Nanobody design against a GYD family protein

The target, a GYD family protein (possibly a single domain of it): MTTYIVLLNYTQQGMQKIKESPARLDAAKKAFKAMGAELKEWYLVRGQYDAIVIAEAPNDKIAAKLALSIGAKGDIRTETLRAFTEDEYREIIAGVKVEIL

The starting nanobody: QVQLQESGGGLVQPGGSLRLSCAASGLDLIIIAMSWYRQAPGKERELVATTIAGYDITQYADSVKGRFTISRDNAKNTVSLQMNSLKPEDTAVYYCNLEGDRDLGPEEYWGQGTQVTVSS

Predicted structure:
């Protein structure tokens, strides 16, 4: 399972239909599980982005399919970050070799 | 008020086919998913198939994959289950389920069920 952080903005169309957003989130959660993924956390945020999602998916192809399926409706635009957990980060750093000359 | 009406159940021989239909009416919410469940005598209700609103995604229980097909007609708010190559083990009451979203979160609705019997 790979971790993704999804940064999300509502489009103008999405804002016009904002009352439908919670239902679309609930459907997205089911779509994630149907593809072996999980939408783990959702945050409505105020700033450069409108929402942040923490998700897990088996691989990048599945993550890409979900992101495109959600975005194709035109209600949101996403930027997806492939994230490493703290444990993965520690393992990555442990594998970095530094030679002292 | 949301109401679900199943139809298409009946008695069929092993290897036969049935098509179940579920019509939803009184929809005052946004549909999240529509599903078929079944409950055999002495067993717990189990998920058979699901279709997710807004996605071209379907899910099936392993026991029915390749034999059953769920489909949805959004214009009629109807979900159907095509059941092919029926086995005695498919004998159950089949329930339509609708998950819909209101202001306070998702809610589930159930039909009264339709009997499917597969026997010689």
């Amino acid at each position: 399972m790979t971790t993704y952080i999804v940064l999300l903005n509502y489009t103008q169309q999405g804002m016009q239909k904002i009352k439908e957003s919670p239902a679309r989130l609930d459907a997205a959660k089911k779509a994630f599980k149907a593809m072996g993924a999980e939408l783990k956390e959702w945050y409505l945020v105020r700033g450069q982005y409108d929402a942040i999602v923490i998700a897990e998916a088996p691989n990048d192809k599945i993550a890409a399919k979900l992101a495109l399926s959600i975005g194709a409706k035109g209600d949101i635009r996403t930027e997806t970050l492939r994230a490493f957990t703290e444990d993965e980060y520690r393992e990555i750093i442990a594998g970095v070799k530094v030679e002292i000359l | 008020q949301v109401q679900l009406q199943e139809s298409g159940g009946g008695l069929v021989q092993p290897g036969g086919s049935l098509r179940l239909s579920c019509a939803a009416s009184g929809l005052d919410l946004i549909i999240i998913a529509m599903s078929w469940y079944r409950q055999a005598p002495g067993k717990e209700r189990e998920l058979v198939a699901t279709t997710i609103a807004g996605y071209d995604i379907t899910q099936y229980a392993d026991s029915v994959k390749g034999r059953f097909t769920i489909s949805r007609d959004n214009a009629k708010n109807t979900v159907s289950l095509q059941m092919n190559s029926l086995k005695p083990e498919d004998t159950a009451v089949y329930y339509c389920n609708l998950e819909g979203d209101r202001d306070l979160g998702p809610e589930e609705y159930w039909g009264q069920g339709t009997q499917v019997t597969v026997s010689s």

The site is a helical surface of the target, made of residues between Lys19 and Met35 together with Ser69, Ile70 and Lys73. It mixes alanines and other nonpolar side chains with charged ones. The nanobody faces it with its three variable loops, CDR1, CDR2 and CDR3, and is numbered sequentially along the chain, without an antibody numbering scheme. Nothing here is measured: structures and binding effects alike are computed predictions.

Each trial mutates the template, meaning the best nanobody so far, and is compared with it. The starting nanobody is the first template.

Trial 1 puts aspartate in place of Ile30, leucine in place of Ala33 and leucine in place of Tyr55, and predicted binding is weaker. In the template, Ile30 rests on target Glu20 and Ala23, Ala33 on target Lys30, and Tyr55 on a largely nonpolar target patch of Ala27, Ala28, Ala31, Ser69 and Ile70. The variant has no reliable pose. Charge repulsion near Glu20, crowding at Lys30 and loss of the ring are all possible causes.

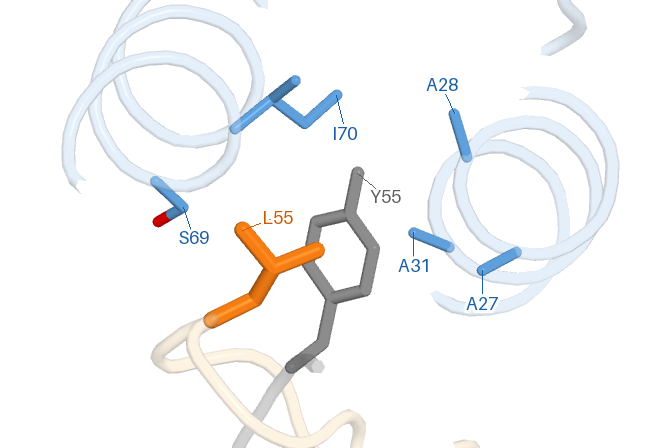
Leucine in place of Tyr55 near target Ala27, Ala28, Ala31, Ser69 and Ile70, with the old side chain gray, the new one orange and target residues blue. These views use one predicted model apiece and draw its polar contacts as dashes; the text counts only contacts that most of the models share.

Trial 2, with serine in place of Ile32 in CDR1, ranks worse. The isoleucine lies against target Asp26, Ala27 and Lys30, and without it the nanobody cannot be placed with confidence. A small polar side chain probably covers too little of the alanine and the neighboring carbon chains.

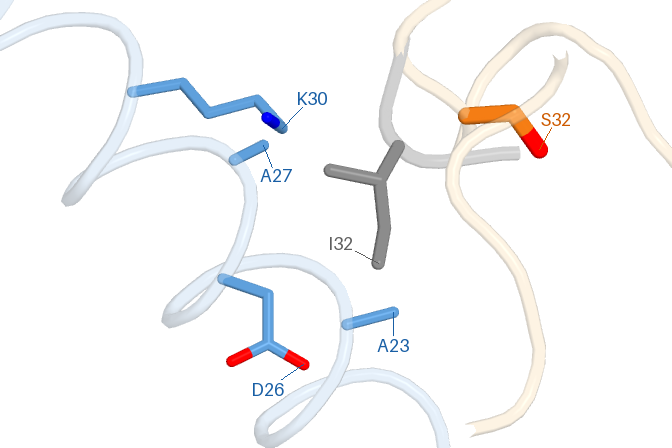
Serine in place of Ile32, laid onto the template's pose, with target Ala23, Asp26, Ala27 and Lys30.

Trial 3 has lysine in place of both Ala53 and Tyr55, and aspartate in place of Glu99. Predicted affinity decreases. Ala53 only grazes target Ala27 in the template, while Glu99 forms a salt bridge with target Lys30. The new pose is uncertain, but a charge on the nonpolar patch under Tyr55 may be costly, and the shorter aspartate may not reach Lys30.

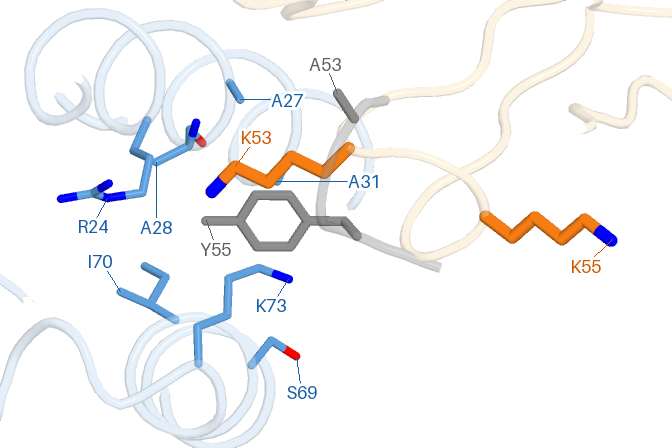
Lysines in place of Tyr55 and Ala53, laid onto the template's pose, near target Arg24, Ala27, Ala31, Ile70 and Lys73.

Trial 4 puts leucine in place of Asp103 in CDR3, and predicted binding is about the same. The aspartate hardly reaches target Lys19, whereas leucine packs against both Lys19 and Pro22. The added contact brings no clear gain, and the template stays.

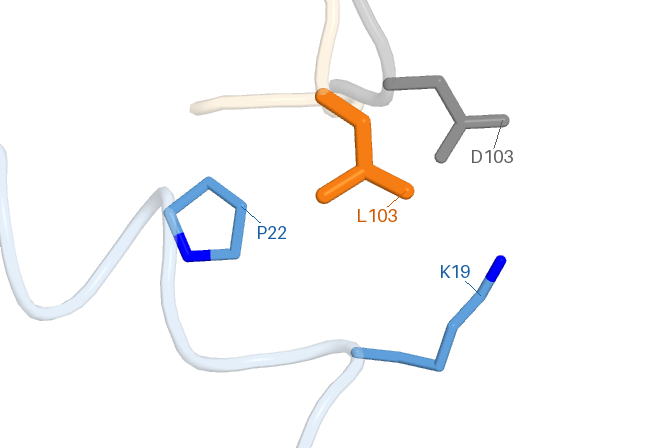
Leucine in place of Asp103, with target Lys19 and Pro22.

Trial 5, with tryptophan in place of both Ile32 and Tyr55 and tyrosine in place of Glu99, is expected to be a weaker binder. No dependable pose emerges. The larger rings may not fit where Ile32 and Tyr55 already lie against the target, and tyrosine cannot form the salt bridge to target Lys30.

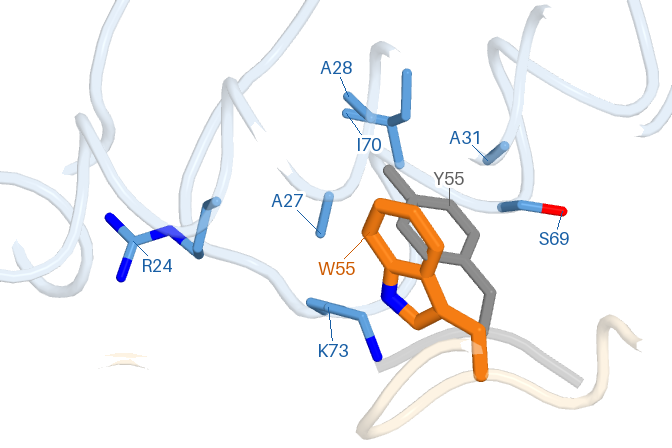
Tryptophan in place of Tyr55, laid onto the template's pose, near target Ala27, Ala28, Ala31, Ser69 and Ile70.

Trial 6 puts tyrosine in place of Ile30, phenylalanine in place of Tyr55 and lysine in place of Pro106. Predicted binding is far stronger, and this design becomes the template. Tyr30 keeps the contacts with target Glu20 and Ala23 and extends to Lys19. Phe55 covers the same patch as tyrosine, perhaps suiting it better without a hydroxyl. Lys106 lies against target Asp26, an opposite charge that the proline only brushed.

Elsewhere, nanobody Ile32 gains target Ala23, Asp101 gains target Pro22, and Ala53 forms a backbone hydrogen bond to target Arg24. Glu99 stops packing on target Lys30 but keeps the salt bridge. The gain cannot be assigned to any one mutation.

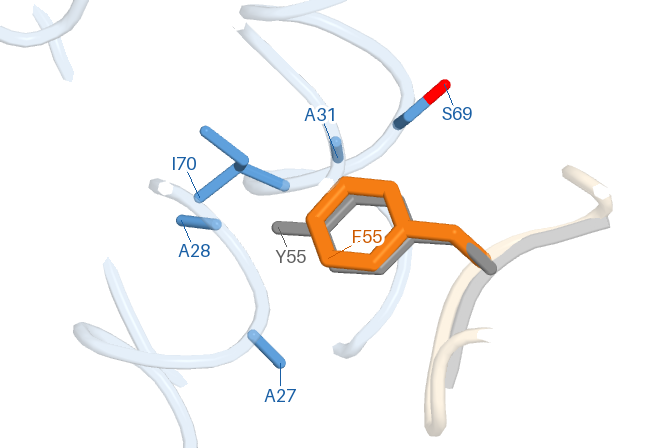
Phenylalanine in place of Tyr55, with target Ala27, Ala28, Ala31, Ser69 and Ile70.

Trial 7 combines alanine in place of Ile32, asparagine in place of Gly54 and glutamine in place of Asp103, and ranks far worse. In this template, Gly54 sits at the fringe of target Arg24 and Lys73, and Asp103 forms a salt bridge with target Lys19. The variant's pose is unreliable. It gives up that charge pair and most of the side chain at 32, and replacing glycine may strain CDR2.

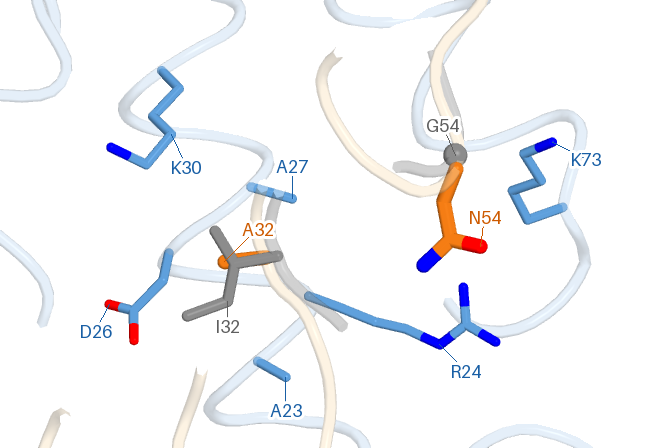
Alanine in place of Ile32 and asparagine in place of Gly54, with target Ala23, Arg24, Asp26, Ala27, Lys30 and Lys73.

Trial 8 puts leucine in place of Gln59 in CDR2, leaving predicted affinity essentially unchanged. Both side chains rest on target Ala34, so a more nonpolar one seems to add little here. The template is kept.

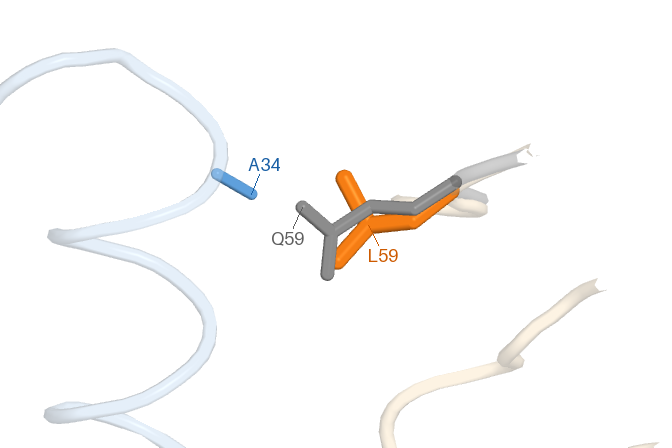
Leucine in place of Gln59, with target Ala34.

Trial 9 puts serine in place of Ile32, now on the newer template, and predicted affinity decreases sharply. Serine still touches target Asp26 and Ala27 but loses Ala23 and Lys30. The backbone hydrogen bond from nanobody Ala53 to target Arg24 also goes, and a new salt bridge between Lys106 and target Asp26 does not compensate. This single mutation suggests that nonpolar bulk at 32 helps seat the loops.

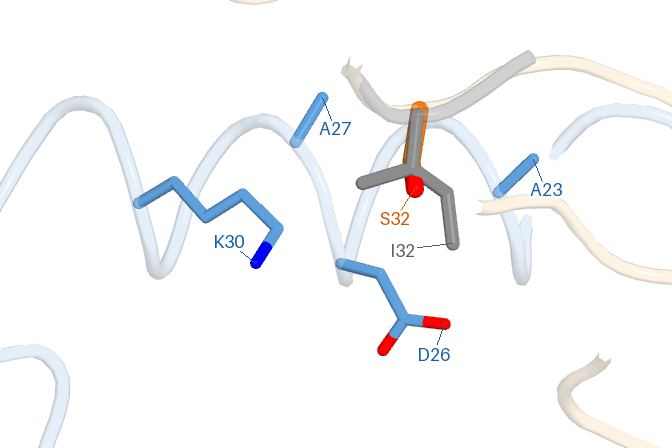
Serine in place of Ile32, with target Ala23, Asp26, Ala27 and Lys30.

Trial 10 carries aspartate in place of Tyr30 and serine in place of both Gly54 and Glu99. It is expected to be a much weaker binder. With no trustworthy pose, the causes are inferred: an acid near target Glu20 replaces the ring that covered Lys19, Glu20 and Ala23, CDR2 loses a flexible glycine, and target Lys30 loses its salt bridge partner.

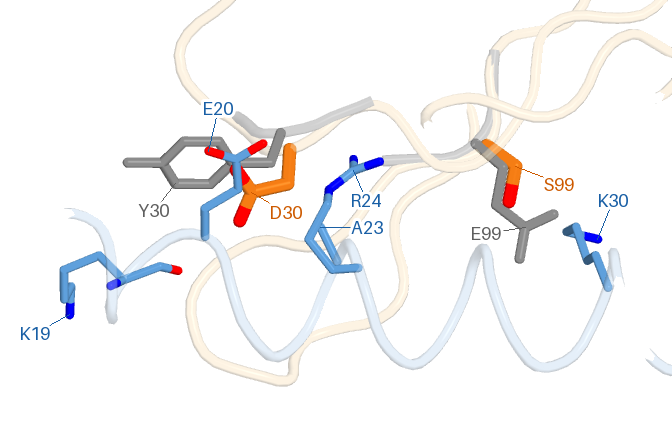
Aspartate in place of Tyr30 and serine in place of Glu99, laid onto the template's pose, with target Lys19, Glu20, Ala23, Arg24 and Lys30.

Trial 11, with methionine in place of Gln59, ranks about level with the template, which stays. Methionine touches target Ala34 as glutamine does, while nanobody Asp101 slips off target Pro22. Position 59 again appears tolerant.

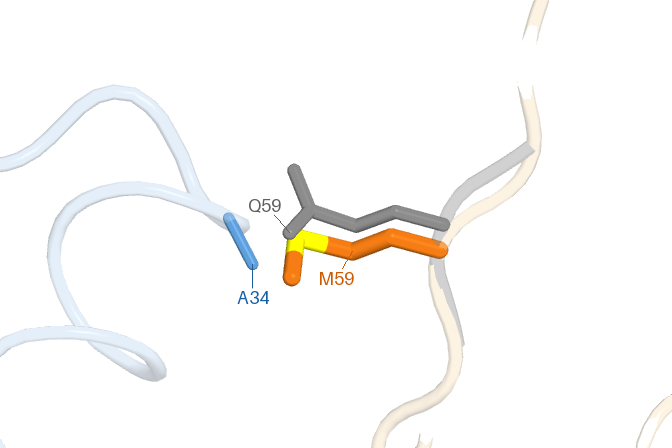
Methionine in place of Gln59, with target Ala34.

Trial 12 puts histidine in place of Ile32, valine in place of Phe55 and tyrosine in place of Glu99. Predicted binding is far weaker, and the pose is in doubt. Histidine is more polar than isoleucine, valine is probably too short to span the target patch from Ala27 to Ile70, and tyrosine offers target Lys30 no charge. Any of these could contribute.

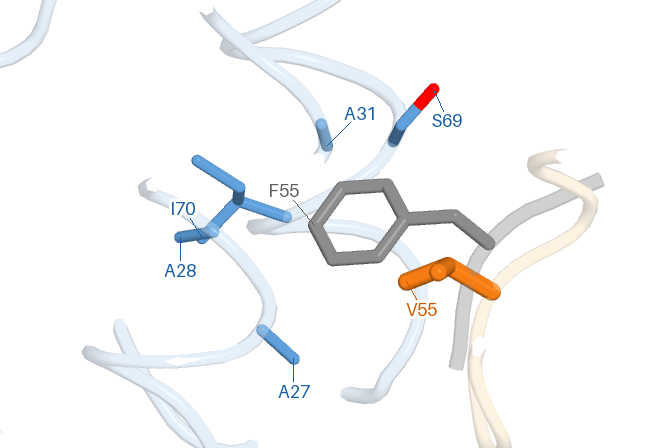
Valine in place of Phe55, laid onto the template's pose, with target Ala27, Ala28, Ala31, Ser69 and Ile70.

Trial 13 has isoleucine in place of Tyr30, phenylalanine in place of Ile57 and tyrosine in place of Asp101, and ranks worse. Ile30 falls short of target Lys19. Phe57 adds target Ala34 to the existing contacts with Ala31 and Met35. Tyr101 still lies on target Pro22 and Ala23 and removes a like charge near Asp26, but gives up a hydrogen bond to the Ala23 backbone. Nanobody Ala53 also loses its bond to target Arg24. These losses may outweigh the gains.

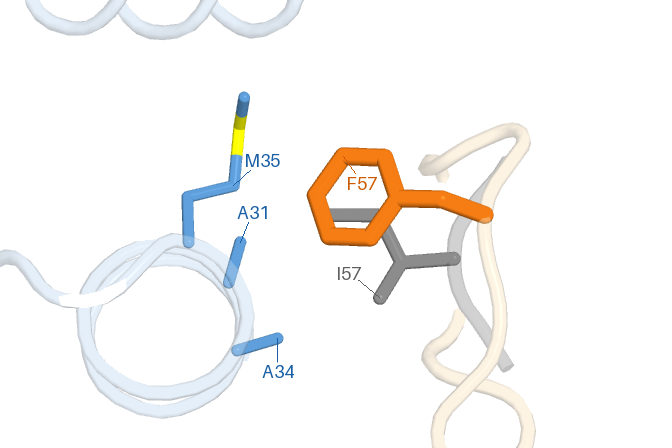
Phenylalanine in place of Ile57, with target Ala31, Ala34 and Met35.

Trial 14 puts tyrosine in place of Phe55, leucine in place of Ile57 and aspartate in place of Gln59. Predicted affinity decreases. Tyr55 adds target Lys73 to the usual patch, Leu57 stays on Ala31 and Met35, and Asp59 stays on Ala34. Elsewhere, nanobody Tyr30 trades target Lys19 for Arg24, Leu104 takes over target Pro22 from Asp101, and Gly54 gains a backbone hydrogen bond to target Lys73 while Ala53 loses its own to Arg24. Added polarity against nonpolar surfaces may be responsible, though the contacts do not settle it.

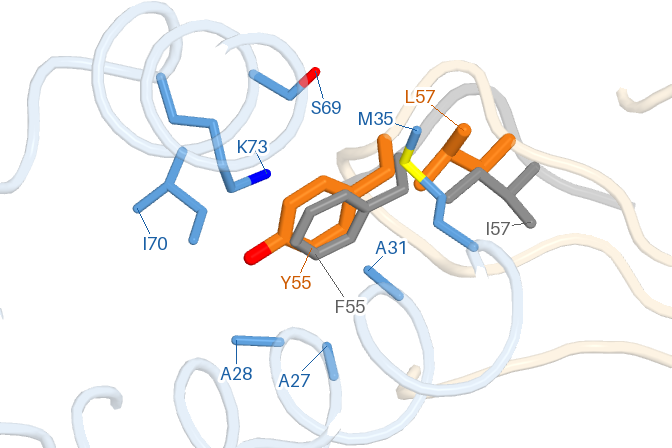
Tyrosine in place of Phe55 and leucine in place of Ile57, with target Ala27, Ala28, Ala31, Met35, Ser69, Ile70 and Lys73.

Trial 15, with glycine in place of Leu104 in CDR3, is expected to be a stronger binder and becomes the template. The leucine has no lasting contact with the target, and glycine only skims target Pro22. Nanobody Gly54 gains a backbone hydrogen bond to target Lys73, while Asp101 loses its bond to the target's Ala23 backbone. Direct contacts hardly explain the gain; glycine may let the loop settle more easily.

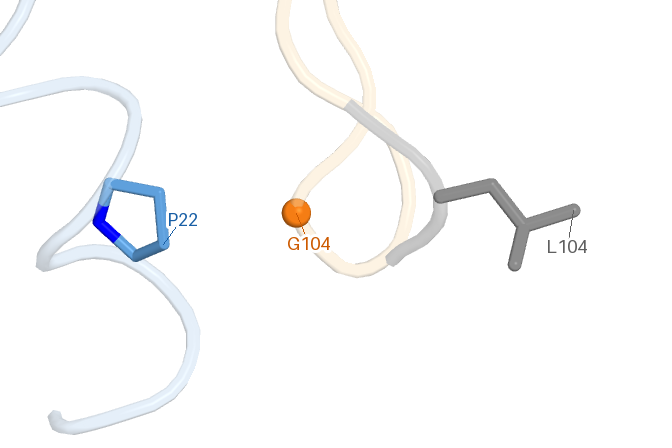
Glycine in place of Leu104 near target Pro22, with the previous nanobody laid onto the new pose.

Trial 16 puts valine in place of Ile32, and predicted binding holds about steady. Valine keeps the contacts with target Ala23, Asp26, Ala27 and Lys30, so a slightly smaller branched, nonpolar side chain appears sufficient. The template retains isoleucine.

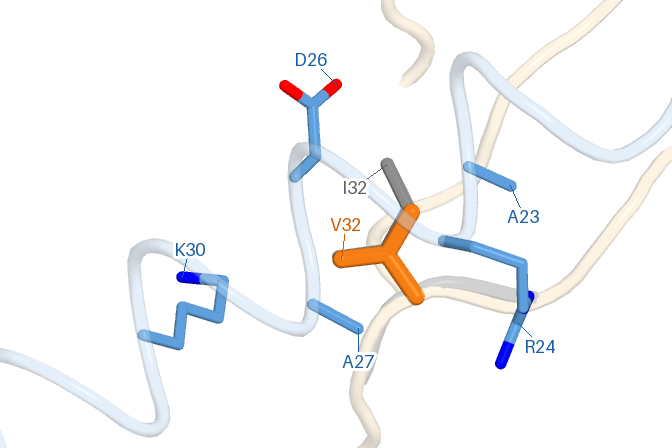
Valine in place of Ile32, with target Ala23, Arg24, Asp26, Ala27 and Lys30.

Trial 17 puts tyrosine in place of Ile31, valine in place of Gly54 and lysine in place of Asp103, and ranks far worse. In the template, Ile31 and Gly54 make backbone hydrogen bonds to target Arg24 and Lys73 respectively, and Asp103 pairs with target Lys19. The variant finds no convincing pose. Bulkier side chains may disturb those bonds, and lysine at 103 would face a like charge.

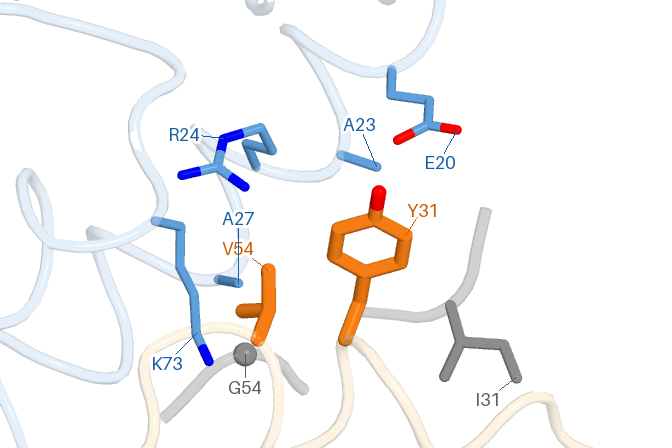
Tyrosine in place of Ile31 and valine in place of Gly54, with target Glu20, Ala23, Arg24, Ala27 and Lys73.

The best design overall comes from trial 15. It carries tyrosine in place of Ile30, phenylalanine in place of Tyr55, glycine in place of Leu104 and lysine in place of Pro106. It ranks far better than the start, and its interface is predicted with confidence.

The final nanobody: QVQLQESGGGLVQPGGSLRLSCAASGLDLYIIAMSWYRQAPGKERELVATTIAGFDITQYADSVKGRFTISRDNAKNTVSLQMNSLKPEDTAVYYCNLEGDRDGGKEEYWGQGTQVTVSS

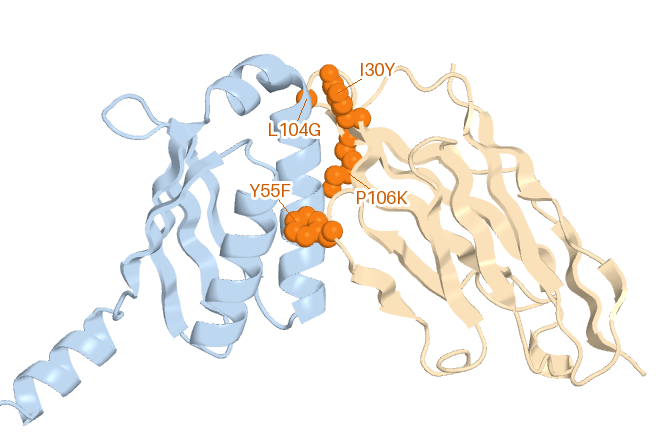
The final complex, with the target pale blue, the nanobody pale orange and the side chains that differ from the start as orange spheres.

Against this target, the predictions favor nonpolar packing on the helical alanines, flanked by acids that pair with lysines. The clearest need is isoleucine or valine at nanobody position 32, over target Ala23, Asp26, Ala27 and Lys30; serine there is disfavored. The best design also has phenylalanine at 55 on the target patch around Ala28 and Ile70, tyrosine at 30 reaching target Lys19, and isoleucine at 57 on target Ala31 and Met35. Its Glu99 and Asp103 pair with target Lys30 and Lys19, and backbone hydrogen bonds from 31, 53 and 54 hold target Arg24 and Lys73. Glycine is favored over leucine at 104, while 59 accepts glutamine, leucine or methionine.

The predictions also argue against an acid at 30, a charged, smaller or bulkier replacement for the ring at 55, and the loss of Gly54 or Glu99. These changes appear only alongside other mutations, so their individual costs remain uncertain.